Biochemist: The target is eukaryotic RNA polymerase Rpb6: MTKYEKARILGTRALQISMNAPVLVDLEGETDPLQIAIKELREKKIPLVVRRFMPDGWYEDWTCEELLQ

The starting antibody Fv, numbered sequentially along each chain, is: VH: QVQLQQSGPRLVRPSQTLSLTCAISGDSVSSSEALWSWIRQSPSRGLEWLGRTYYGGSWYNDYAVSVKSRITVNPDTSRNQFTLQLNSVTPEDTALYYCARFDRIQIIEPGFYKDYWGQGTLVTVSS VL: QSALTQPASVSGSPGQSITISCTGTSSDARAWDVVNWYQQHPDKAPKVLLYEVSFRPSGVSSRFSGSKSGNTASLTISGLQAEDQADYHCSSLAEKGYLVFGGGTKLTVL

A model of the two together, with the target as the first chain:
Amino acid sequence: MTKYEKARILGTRALQISMNAPVLVDLEGETDPLQIAIKELREKKIPLVVRRFMPDGWYEDWTCEELLQ
Amino acid sequence: QVQLQQSGPRLVRPSQTLSLTCAISGDSVSSSEALWSWIRQSPSRGLEWLGRTYYGGSWYNDYAVSVKSRITVNPDTSRNQFTLQLNSVTPEDTALYYCARFDRIQIIEPGFYKDYWGQGTLVTVSS
Amino acid sequence: QSALTQPASVSGSPGQSITISCTGTSSDARAWDVVNWYQQHPDKAPKVLLYEVSFRPSGVSSRFSGSKSGNTASLTISGLQAEDQADYHCSSLAEKGYLVFGGGTKLTVL
Repeated sequence: MTKYEKARILGTRALQISMNAPVLVDLEGETDPLQIAIKELREKKIPLVVRRFMPDGWYEDWTCEELLQ
Repeated sequence: QVQLQQSGPRLVRPSQTLSLTCAISGDSVSSSEALWSWIRQSPSRGLEWLGRTYYGGSWYNDYAVSVKSRITVNPDTSRNQFTLQLNSVTPEDTALYYCARFDRIQIIEPGFYKDYWGQGTLVTVSS
Repeated sequence: QSALTQPASVSGSPGQSITISCTGTSSDARAWDVVNWYQQHPDKAPKVLLYEVSFRPSGVSSRFSGSKSGNTASLTISGLQAEDQADYHCSSLAEKGYLVFGGGTKLTVL
């Protein structure tokens, strides 16, 4: 996972959480959407798919879990 | 707040080379997250994707089959712009030309897709 | 795909639903997961209306919906309004993943 992909994933998920999307981890007292998204990423719970356009002219779709390997 | 500003001639004679420039502000032409593209529009053909340049570890180009033998799209990192060159033009290349930024890396979820388009340049190819 | 076919025009009255089709011949299933729709008002650049068949960017009304079946993608506009009068274009991937656009559909709101 590149730094750019990570920032994009966290920003997107934090925005979703701030707009009342269901949280996929135990909050344990955390209320900040970005910190919640960081916990979700650490626990491999972020339900986003990243599309990378490839040099062959096609694309690959990667789950956040796959990018964390 | 990415902005694309187009420039180039509005009249080109048949057999010459059409050259257009797209200046970028609010992003870098060398961003690995962007596909820098040219699209044209005419009454007879509608919207027509011409090609793109992008950076993904090295520089890559993709061109539409219909123009592949005549087109070049180049980045210019020193001026933060990208260019279109279309060789051997005919009156059928008369069109409104757009540059655009599309996401190379997308999050596949509602609400987070955005494209940016230049203002358009009407190019007439005639004697 | 080498070409995408759209009806040249469609019309509807305010409050009705209309559907614009986009039909292609691609043999690569990946081309049918990346159908986009663009709205274009006169003298303006196109803007993305739907991407990935059915996803809406922020700021696009839920009146716009998309679907696909076989070799056809569809844009449906419910609750038609006067400001929906515009040109609508579909796009998909062509050979080797290049973009191709449909011929465009002029929507007239009666």

Structural biologist: All structures and binding outcomes here are computational estimates, with none measured.

Biochemist: What does heavy-chain E109A do in the first trial?

Structural biologist: It is predicted to bind better and becomes the parent sequence. The starting antibody has no reliable placement on the target, whereas A109, in CDR-H3, sits lightly against target T12, Q16 and L48. Alanine may avoid the cost of putting a charge beside that leucine.

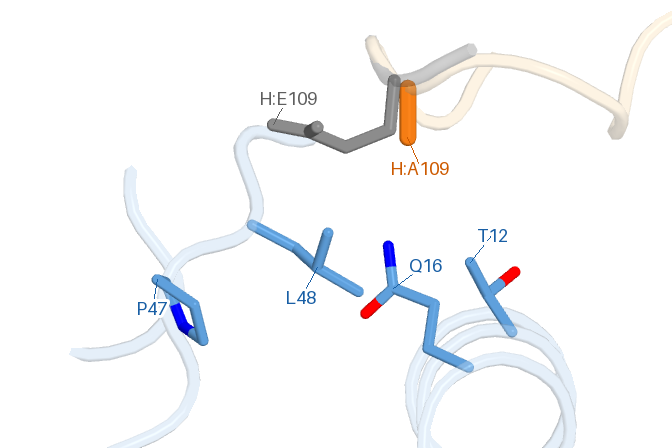
Heavy-chain E109A near target T12, Q16, P47 and L48, with the old side chain gray, the new one orange and target residues blue. Here and below, any dashes link polar atoms that lie close in one sampled model; some don't hold up in repeat predictions, and the text doesn't count them.

Biochemist: What about heavy-chain L35F?

Structural biologist: The prediction hardly moves, so the parent sequence stays. In CDR-H1, leucine makes no consistent target contact, while phenylalanine reaches target F53. An added contact need not bring a gain.

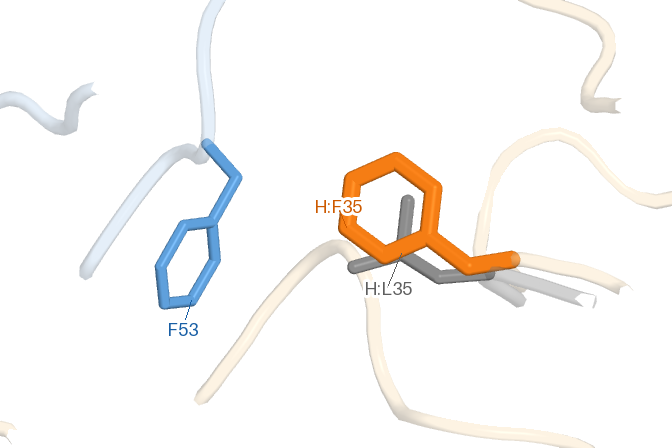
Heavy-chain L35F beside target F53.

Biochemist: And heavy-chain R52K + light-chain A31R?

Structural biologist: Predicted binding is about the same, and neither is kept. Heavy-chain 52 loses its slight contact with target M54 and G57, while light-chain 31 grazes target W58 either way. Elsewhere, packing against target L15, W58 and Y59 diminishes, and light-chain L93 picks up target F53.

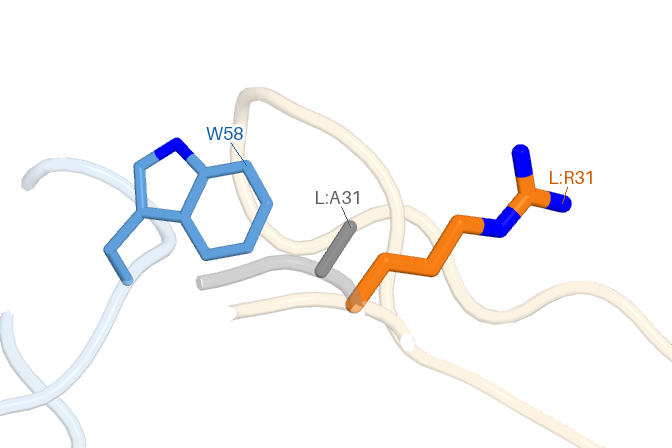
Light-chain A31R beside target W58.

Biochemist: How does heavy-chain I105L + light-chain R30Y fare?

Structural biologist: The calculation disfavors it. In the parent sequence, heavy-chain I105 rests against target R52 and makes a backbone hydrogen bond to target R8. Light-chain R30 lies against target W58 and Y59. The variant cannot be placed reliably, and either mutation could be responsible.

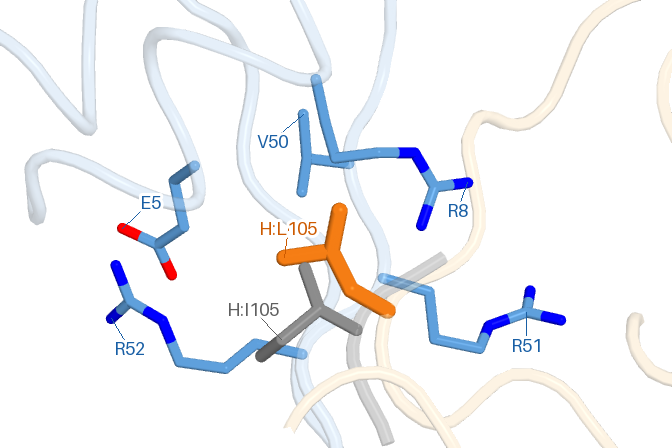
Heavy-chain I105L among target E5, R8, V50, R51 and R52.

Biochemist: What happens with light-chain E52R?

Structural biologist: The modelled interaction gets weaker. This CDR-L2 glutamate forms a salt bridge with target R51. Arginine would replace attraction with repulsion, which may explain why no convincing complex emerges.

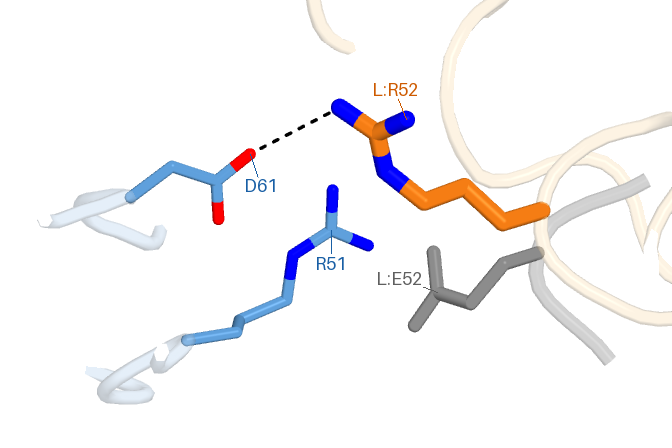
Light-chain E52R near target R51 and D61.

Biochemist: And light-chain V34S + K96M?

Structural biologist: The prediction is essentially level, so the parent sequence stands. Valine's packing against target R51 and Y59 fades to a light touch with serine, while either residue at 96, in CDR-L3, only skims target D56, G57 and W58.

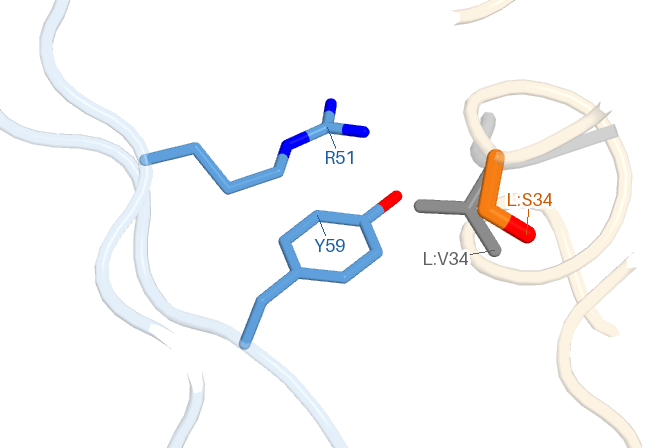
Light-chain V34S beside target R51 and Y59.

Biochemist: What of light-chain A31F + G97Y?

Structural biologist: It is predicted to bind worse. Both small residues brush target W58, with G97 also near target G57. Two aromatic replacements might crowd this surface, but the variant has no dependable placement to show that.

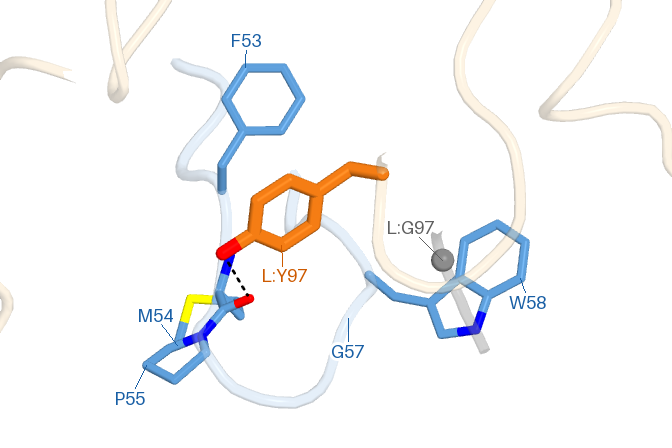
Light-chain G97Y near target F53, M54, P55, G57 and W58.

Biochemist: What does heavy-chain Q106V do?

Structural biologist: It gives a large predicted gain and joins the parent sequence. Both residues pair backbone to backbone with target R51 and lean on target F53, but heavy-chain I107 now also meets target V50. Beta-branched valine favors an extended backbone, so it may steady CDR-H3 alongside this target strand.

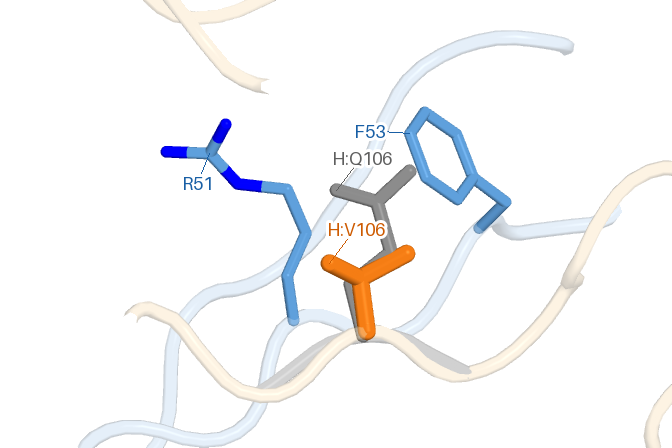
Heavy-chain Q106V beside target R51 and F53.

Biochemist: And heavy-chain A109E?

Structural biologist: The modelled interaction gets much weaker, so alanine stays. Where alanine only grazes the target, glutamate presses against target L48. Stripping water from a carboxylate beside a hydrophobic residue is probably costly, consistent with the first trial.

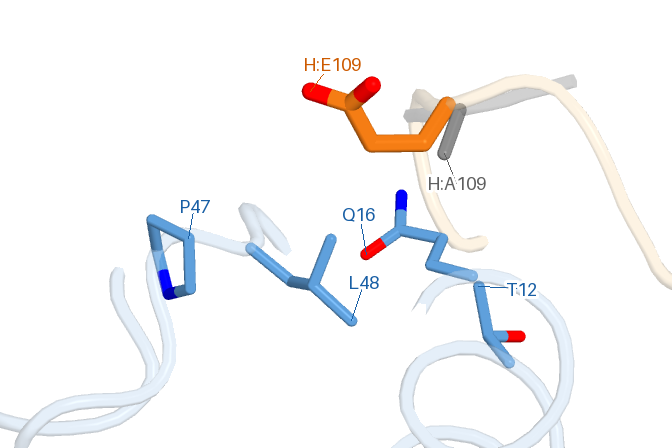
Heavy-chain A109E near target T12, Q16, P47 and L48.

Biochemist: How about heavy-chain I108L?

Structural biologist: The calculation favors it, and it is carried forward. Both isomers pair with the backbone of target V49 and contact target V49 and R51. Heavy-chain I105 gains target Y4, while light-chain E52 loses packing against target R51. These shifts do not clearly explain the gain.

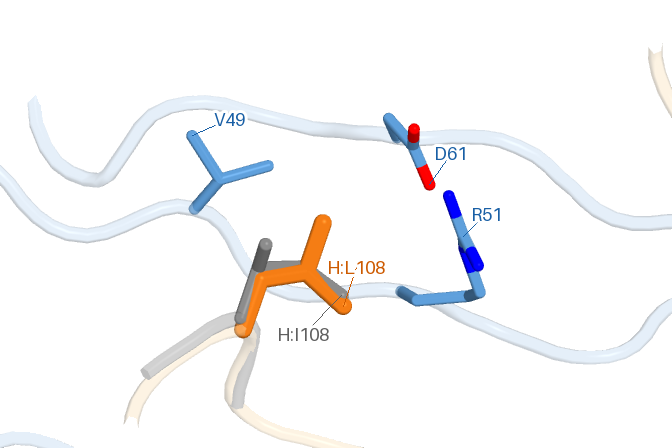
Heavy-chain I108L near target V49, R51 and D61.

Biochemist: And heavy-chain S31N + L108K?

Structural biologist: That is a predicted loss. N31 newly brushes target Y4. K108 keeps leucine's contacts and adds a salt bridge to target D61, but brings positive charge close to target R51. Repulsion may outweigh the bridge, although this trial isolates neither mutation.

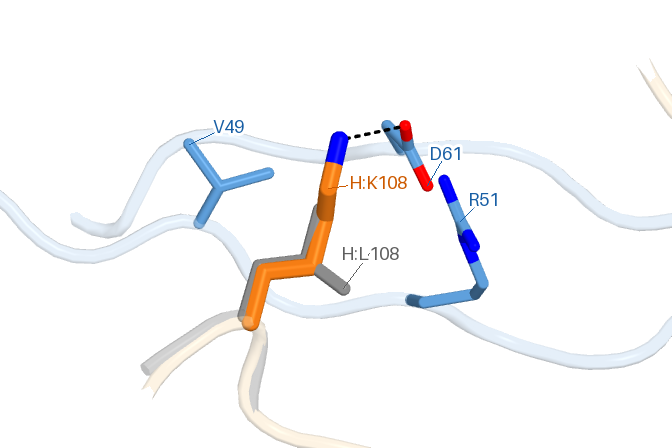
Heavy-chain L108K near target V49, R51 and D61.

Biochemist: What about heavy-chain I107R + light-chain A94L?

Structural biologist: It is predicted to bind far worse, with no reliable placement. Heavy-chain I107 nestles among target R8, T12, L48 and V50, between helix and strand, where a long cation probably fits poorly. Light-chain A94 only skims target W58, but enlarging it could also contribute.

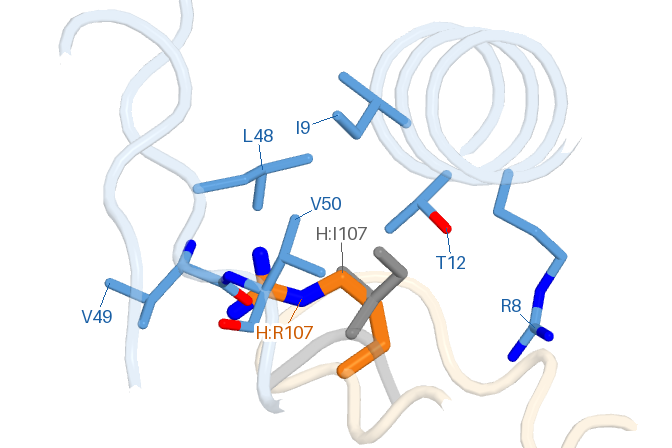
Heavy-chain I107R, laid onto the parent sequence's pose, among target R8, T12, L48 and V50.

Biochemist: How does light-chain D33Y fare?

Structural biologist: It is strongly disfavored by the calculation. Aspartate's backbone hydrogen bond to target R51 disappears, and tyrosine merely grazes target R51 and Y59. Light-chain V34 also loses its packing on that arginine, suggesting that the ring unsettles CDR-L1.

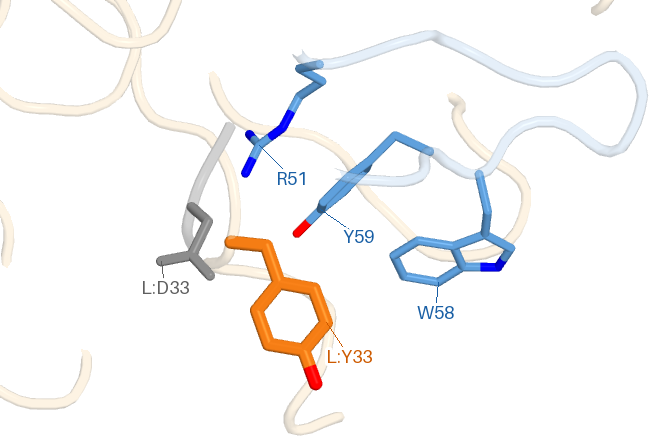
Light-chain D33Y near target R51, W58 and Y59.

Biochemist: And light-chain R30E?

Structural biologist: Predicted binding weakens. The backbone hydrogen bond to target Y59 survives, but packing against target W58 and Y59 goes. Arginine's long, cationic side chain probably suits those rings better. Elsewhere, heavy-chain E33 gains a salt bridge to target R8, and heavy-chain I105 loses target Y4.

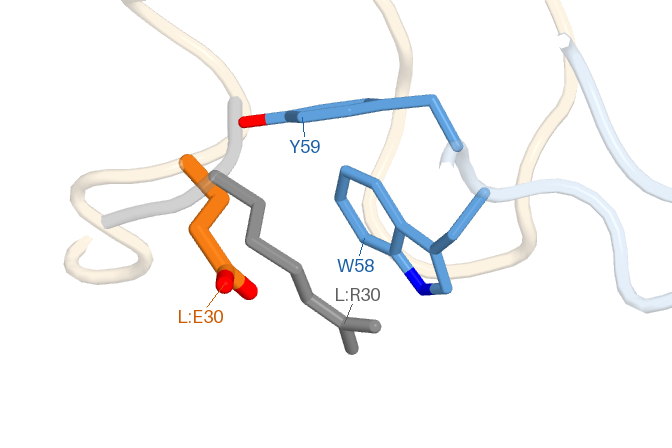
Light-chain R30E beside target W58 and Y59.

Biochemist: What does heavy-chain L35F + light-chain A31V give?

Structural biologist: The modelled interaction gets stronger, and both are kept. Phenylalanine reaches target F53, which heavy-chain R104 stops packing against, and valine settles onto target W58, which alanine only brushes. L35F alone is neutral in an earlier parent sequence, so the gain may come from valine or from the combination.

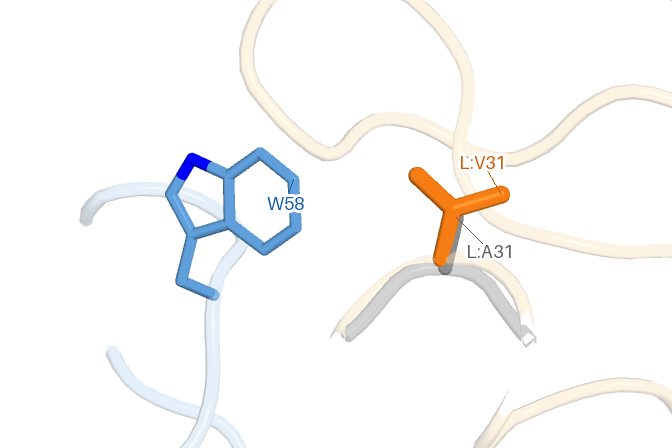
Light-chain A31V beside target W58.

Biochemist: Which design ranks highest overall?

Structural biologist: Heavy-chain L35F + Q106V + I108L + E109A with light-chain A31V, predicted to bind far better than the start: VH: QVQLQQSGPRLVRPSQTLSLTCAISGDSVSSSEAFWSWIRQSPSRGLEWLGRTYYGGSWYNDYAVSVKSRITVNPDTSRNQFTLQLNSVTPEDTALYYCARFDRIVILAPGFYKDYWGQGTLVTVSS VL: QSALTQPASVSGSPGQSITISCTGTSSDARVWDVVNWYQQHPDKAPKVLLYEVSFRPSGVSSRFSGSKSGNTASLTISGLQAEDQADYHCSSLAEKGYLVFGGGTKLTVL

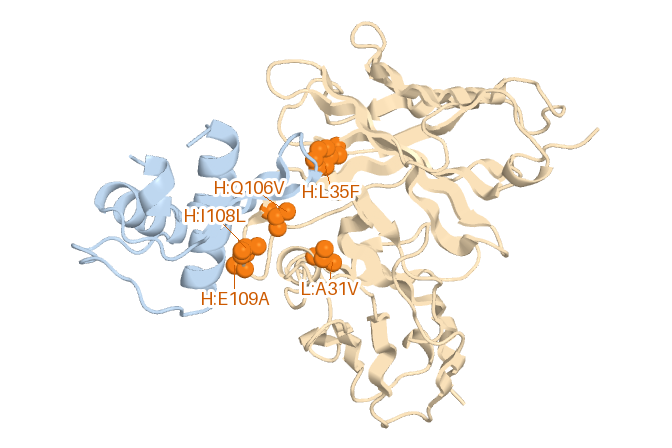
The final complex, with the target pale blue, the binder pale orange and side chains that differ from the start as orange spheres.

Biochemist: What does this target want from a binder?

Structural biologist: The predictions favor a CDR-H3 that pairs its backbone with target V49, R51 and F53, carrying hydrophobic heavy-chain I105, V106, I107 and L108, then a small, uncharged residue at 109. On the target helix, heavy-chain D103 forms a salt bridge with R8, and heavy-chain F112 covers G11, T12 and L15. Light-chain R30 and V31 suit the aromatic patch around target W58, while light-chain D33 and E52 engage target R51. The calculations argue against glutamate at heavy-chain 109 or light-chain 30, tyrosine at light-chain 33, positive charge near target R51 and, less certainly, arginine at heavy-chain 107.